Student: One histidine on this target, an actinomycete helix-turn-helix protein, lies against a phenylalanine and methionines from a 63-residue minibinder. How do substitutions in that binder fare?

Target: MPHDSGDRPFATEEEAKALASAVRIRILRLCLDTALTNKQIAQRMEMNPATVLHHVRKLVATDFLAAEPARTGARGAKEIPYRATGRSWRIRLEPQFHSTLSKVMVAAFIAEFPEEPEPSTFMRRLGVRLTDAEYTELCDRLSNVLAEYVNRTSSSEPDAKPYSIFTTVHSDNGRERSLPGDTE

Starting binder: SSSIRIIQLLAQLFEAIADFEEFLEDNPGGDGSEETRKMAEAMLKEIRKILAKLMRALAQEQQ

This is the structural model for those sequences.
């Protein structure tokens, strides 16, 4: 997940645009710890392979996805597996791309959420009122918790399961104390 | 649930349209190439496929 790291140069426009697609975000997540061929990506996403190749090319051109050495497929045809490089975790985006990225990440979450969620799915909704300082502190604490898992070596245990975590703290304008028109 | 599926199909439809718009911006004026034309056709086919899935899901909701 992109975040501000202060010391790194901002992403180029091409790099920012490459991340501005829910489809491309999902491709990166599918290829996180497993290299997949274009055919395998298309099958998992239930998409036309030609359309997937378009997205794969954009991600390879920006080095968010890397081609691995070709391998021989079942019919003797050469197949190119692709793996996420991890650059999308460390990239810094200029503020003008933040709104688009937020929309893209919500769309990617909707696309990934199971149609039939397991009963154990962890779900929380909380409404709060925070000062600017309290908002910053909350976001910092959430970032620190998530960072423990971003840098953690992936479990190799046979019973380890893939999970996705999506977290946001966003404005809730419908709960403003005074809205235009309320005093009328 | 069928409500979650309909929402997901709507999101997929909008994303497929956005992908097509991005492709058109990257290929202004159409260069007349067979490759560009085939990609545009594939993207339109993807949009129609999602729309068909959405229409089937909506039909099931009425039952």
């Amino acid at each position: 997940m992109p975040h501000d790291s202060g010391d790194r140069p901002f992403a180029t426009e091409e790099e920012a645009k490459a991340l501005a697609s829910a489809v491309r975000i999902r491709i990166l997540r599918l290829c996180l710890d497993t290299a997949l061929t274009n055919k395998q990506i298309a099958q998992r996403m239930e998409m036309n392979p030609a359309t997937v190749l378009h997205h794969v090319r954009k991600l390879v051109a920006t080095d968010f996805l890397a081609a691995e050495p070709a391998r021989t497929g079942a019919r003797g045809a050469k197949e190119i597996p692709y793996r996420a490089t991890g650059r999308s975790w460390r990239i810094r985006l200029e503020p003008q791309f933040h709104s688009t990225l937020s929309k893209v990440m919500v769309a990617a979450f909707i696309a990934e959420f199971p149609e039939e969620p397991e009963p154990s799915t962890f779900m929380r909704r909380l409404g709060v009122r925070l000062t600017d300082a309290e908002y910053t502190e909350l976001c910092d604490r959430l970032s620190n918790v998530l960072a423990e898992y971003v840098n953690r070596t992936s479990s190799s245990e046979p019973d380890a399961k893939p999970y996705s975590i999506f977290t946001t703290v966003h404005s809730d304008n419908g709960r403003e104390r005074s809205l235009p028109g309320d005093t009328e | 649930s069928s409500s979650i599926r309909i929402i997901q199909l709507l999101a997929q439809l909008f994303e497929a349209i956005a992908d097509f718009e991005e492709f058109l911006e990257d290929n202004p004026g159409g260069d007349g190439s067979e490759e560009t034309r085939k990609m545009a056709e594939a993207m339109l086919k993807e949009i129609r496929k999602i729309l068909a899935k959405l229409m089937r899901a909506l039909a099931q909701e009425q039952q």

Tutor: That histidine is the target's H54, and both binder helices reach it. All structures and outcomes here are computed, with no laboratory measurement behind them. Each variant is compared with the working design, the best so far.

Student: What does A11V/E46K do?

Tutor: It is predicted to diminish binding, and yields no reliable pose. The binder's A11, in helix 1, only grazed target I110. Its E46, in helix 2, lay against target M47 and hydrogen-bonded to the N48 backbone. Lysine reverses that charge, but either substitution could be responsible.

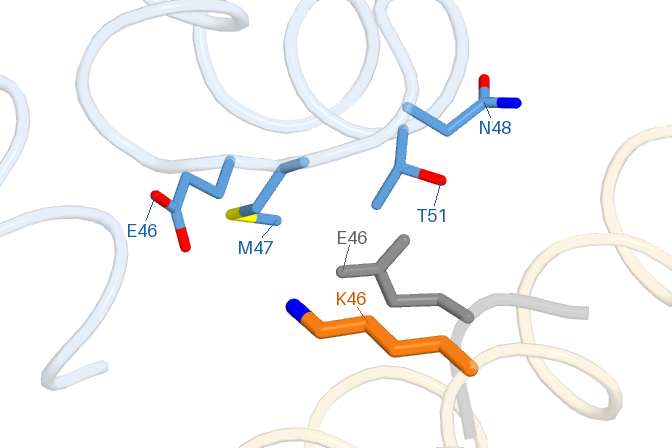
E46K near target M47, N48 and T51, with the old side chain gray, the new orange and target residues blue. Only one of the repeated predictions is pictured each time, with dashes for its possible hydrogen bonds; the text follows the consensus of the predictions, so the two can differ.

Student: And E22Q?

Tutor: The calculation disfavors it. E22, in helix 1, formed a salt bridge with target R24 and rested against K58. Glutamine has a similar shape but no charge, and the placement becomes uncertain, suggesting that these basic residues need an acidic partner.

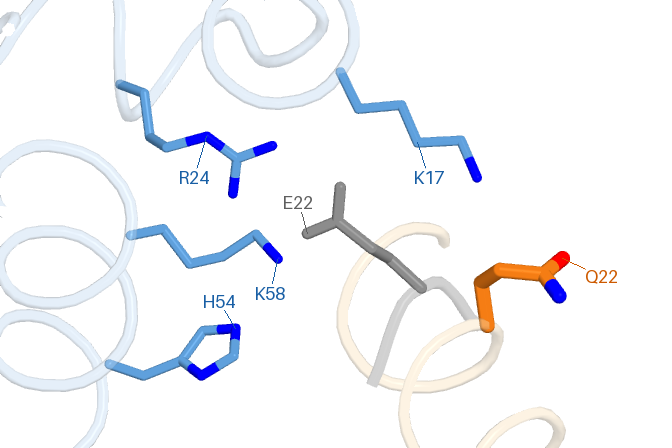
E22Q overlaid on the earlier pose, near target R24 and K58.

Student: How about Q8I/A11F?

Tutor: This is predicted to be deleterious, with no dependable pose. Q8, in helix 1, hydrogen-bonded to the backbone of target I110 and F113, which an isoleucine side chain cannot do. The bulk added at binder position 11 may also contribute.

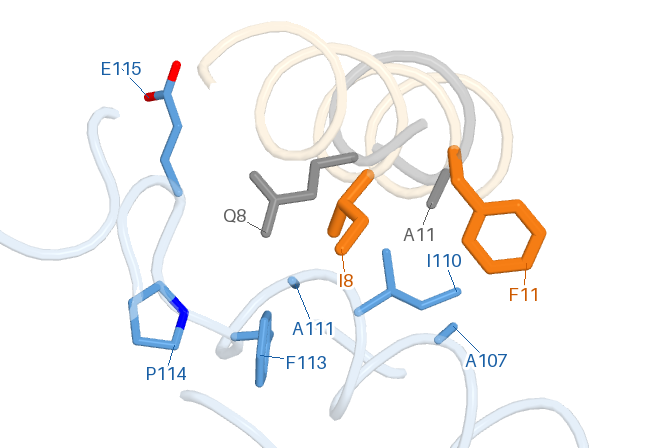
Q8I/A11F overlaid on the earlier pose, near target I110 and F113.

Student: What about E22F/D26Y?

Tutor: The pair is disfavored by the calculation, which cannot place the binder with confidence. These helix 1 acids formed salt bridges with target R24 and K58, respectively. Aromatic rings probably make poor replacements for those charges.

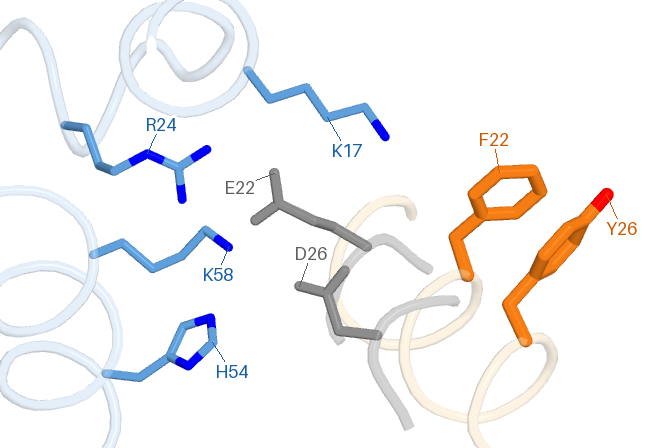
E22F/D26Y overlaid on the earlier pose, near target R24 and K58.

Student: And E46D in the binder?

Tutor: It is predicted to boost binding greatly, and becomes the working design. Aspartate keeps the contact with target M47 and the hydrogen bond to the N48 backbone, while packing against N48 and hydrogen-bonding to T51. The shorter acid seems to fit this loop-to-helix junction better. Elsewhere, binder D19 switches its hydrogen bond from target H55 to S21, and binder M39 shifts from target A50 toward L53 and R57.

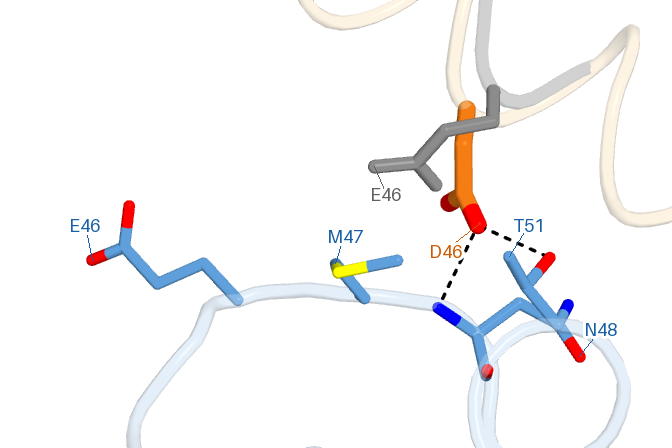
E46D near target M47, N48 and T51.

Student: What happens with Q8K?

Tutor: The calculation favors it, so it joins D46 in the working design. Lysine retains glutamine's backbone hydrogen bonds to target I110 and F113, adds one to A111, and lies along E115. Carbonyl oxygens exposed at the end of a target helix plausibly suit its positive amino group.

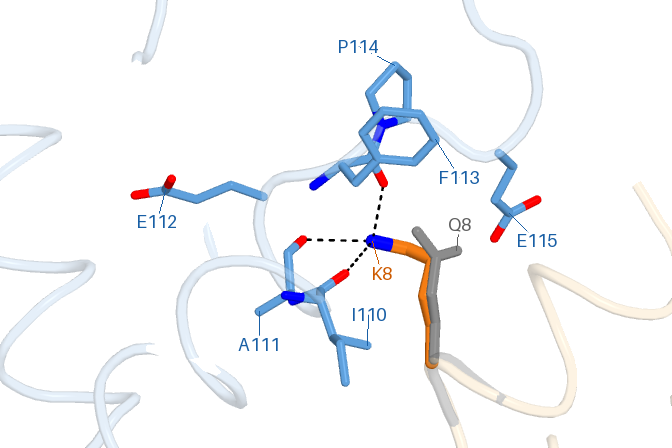
Q8K near target I110, A111, F113 and E115.

Student: And E22H/E35N?

Tutor: Predicted binding diminishes sharply, and no trustworthy pose emerges. Binder E22 paired with target R24, and E35, in helix 2, with target R57. Removing both charges is a likely cause, though their shares cannot be separated.

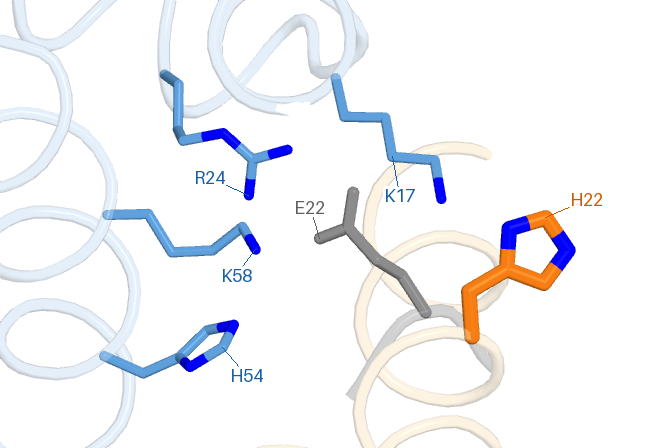
E22H overlaid on the earlier pose, near target R24 and K58.

Student: What does E15D do?

Tutor: It is predicted to be neutral and is not kept. E15, in helix 1, rested on target A22 and A107, which the shorter aspartate only brushes. Binder M39 and A42 lose some packing, while binder S1 gains a backbone hydrogen bond with target E115, so the changes may offset each other.

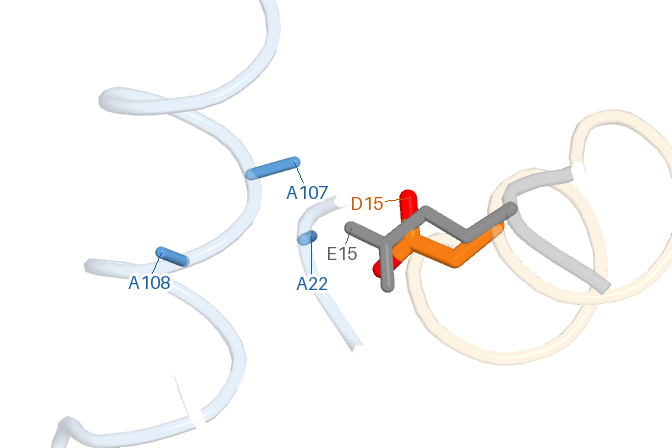
E15D near target A22 and A107.

Student: How does D19Y fare?

Tutor: The calculation strongly disfavors it. D19, in helix 1, hydrogen-bonded to target S21 and sat against H55. Tyrosine leaves the pose unresolved, perhaps because a large neutral ring cannot stand in for a compact acid.

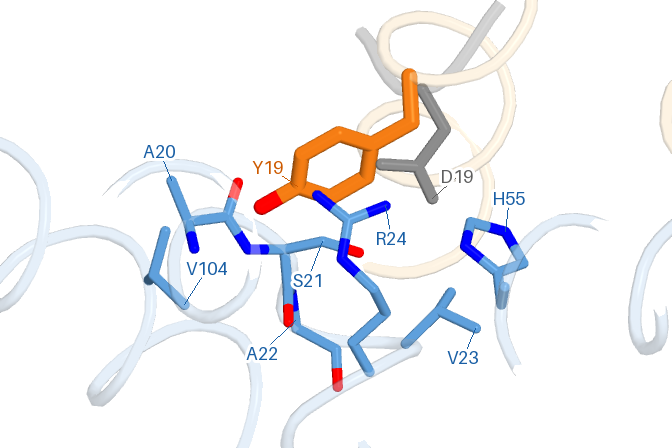
D19Y overlaid on the earlier pose, near target S21, R24 and H55.

Student: And I4F/M39F?

Tutor: Together they are predicted to be beneficial, and both enter the working design. In helix 1, I4 only skimmed target P114 and E115, whereas F4 packs against F113 and E115. In helix 2, F39 keeps methionine's contacts with target L53 and H54, exchanging R57 for A50. The rings may cover these surfaces more fully, but neither can be credited alone.

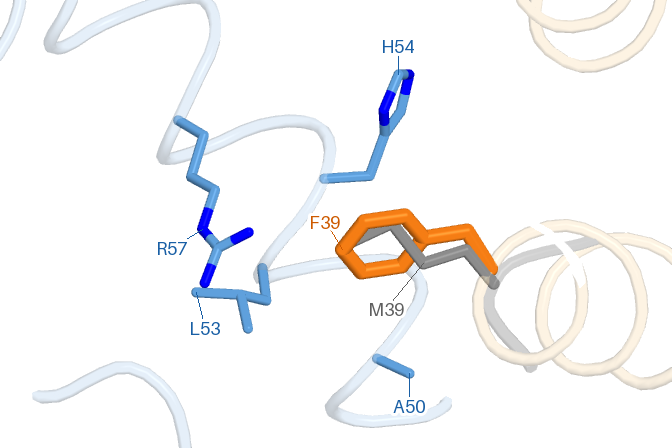
M39F near target A50, L53, H54 and R57.

Student: What about D19N?

Tutor: It is predicted to diminish binding. Asparagine preserves the contacts with target S21 and H55, so the lost charge, near target R24, may be what matters. Elsewhere, binder E15 trades packing on target A107 for hydrogen bonds to the A22 and V23 backbone, and binder M43 loses its hold on target T51.

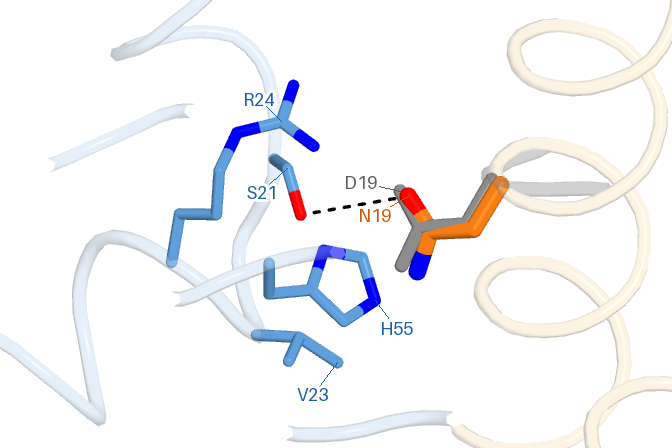
D19N near target S21, R24 and H55.

Student: And A42G?

Tutor: The prediction is deleterious. Glycine keeps the backbone hydrogen bond to target T51 but lacks the methyl group that nestled against N48 and A50. It may also loosen the binder's helix 2.

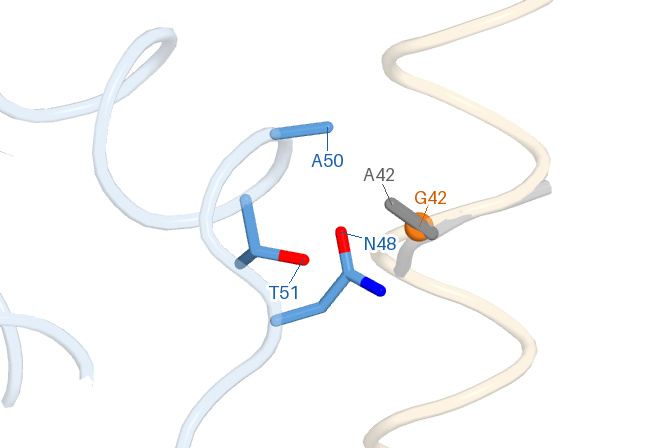
A42G near target N48, A50 and T51.

Student: What does S33T change?

Tutor: Predicted binding is essentially unchanged, and serine stays. Neither residue makes a lasting target contact from this binder loop.

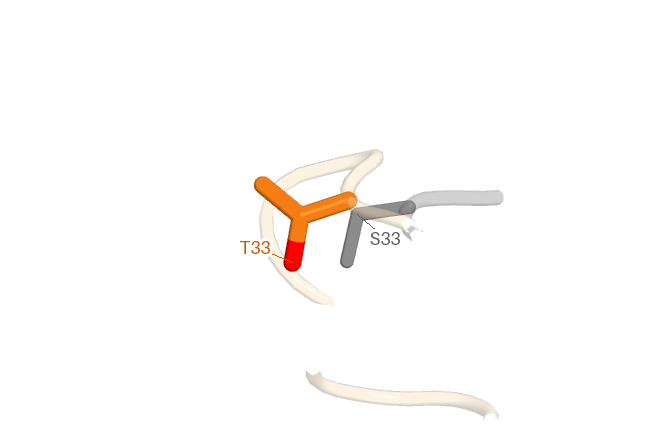
S33T, with no target residue close enough to draw.

Student: How about A40D?

Tutor: It is predicted to be strongly deleterious. Neither side chain steadily touches the target, so direct contacts don't explain it. Binder M43 does lose its backbone hydrogen bond to target T51; perhaps aspartate disturbs helix 2 or its packing within the binder.

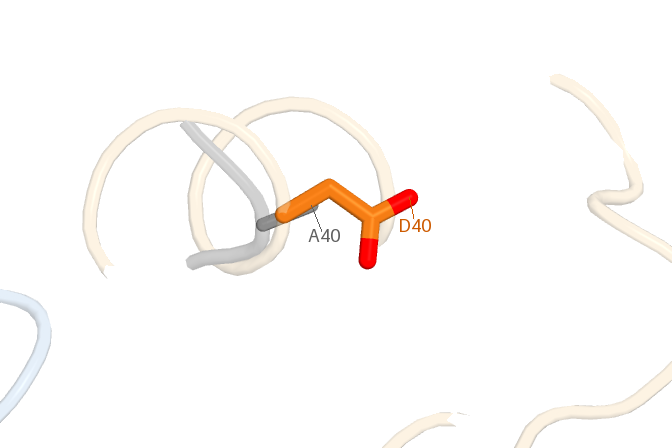
A40D, with no target residue close enough to draw.

Student: And K8L?

Tutor: It is heavily disfavored by the calculation, with no credible pose. Leucine cannot replace lysine's hydrogen bonds to the backbone of target I110, A111 and F113. As with Q8I/A11F, losing the polar tip is a plausible cause.

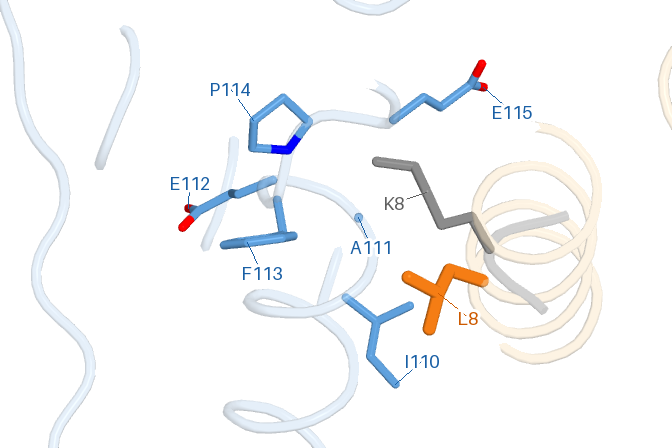
K8L overlaid on the earlier pose, near target I110, A111 and F113.

Student: Which design comes out best?

Tutor: The one carrying I4F/Q8K/M39F/E46D. It is predicted to bind far better than the start, with a confidently modelled interface.

Final binder: SSSFRIIKLLAQLFEAIADFEEFLEDNPGGDGSEETRKFAEAMLKDIRKILAKLMRALAQEQQ

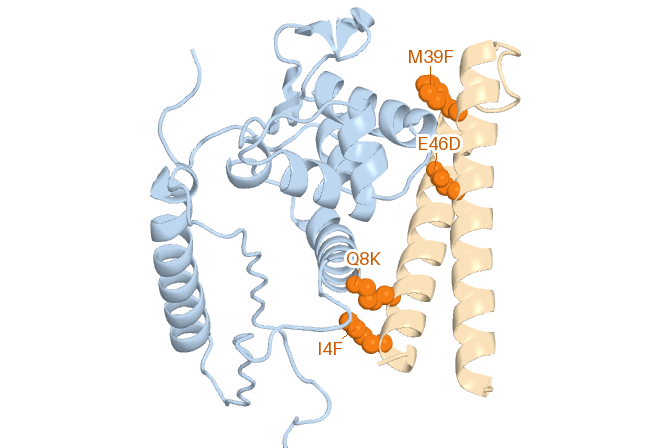
The final complex, with the target pale blue, the binder pale orange and substituted side chains as orange spheres.

Student: So what does this target want from a binder?

Tutor: The predictions favor a short acid at binder position 46, beside target N48 and T51, and lysine at 8, facing the backbone of target I110, A111 and F113. They favor acids at 19, near target S21 and H55, and at 22, opposite R24. Binder D26 and E35 pair with target K58 and R57, though neither is varied alone.

For packing, they favor alanine at binder position 42 and, as a pair, phenylalanines at 4 and 39, against target F113 and the surface around H54. Binder positions 15 and 33 tolerate conservative substitutions. The predictions argue against neutralizing the acids at 19 or 22, and against placing an aliphatic side chain at 8, glycine at 42 or aspartate at 40.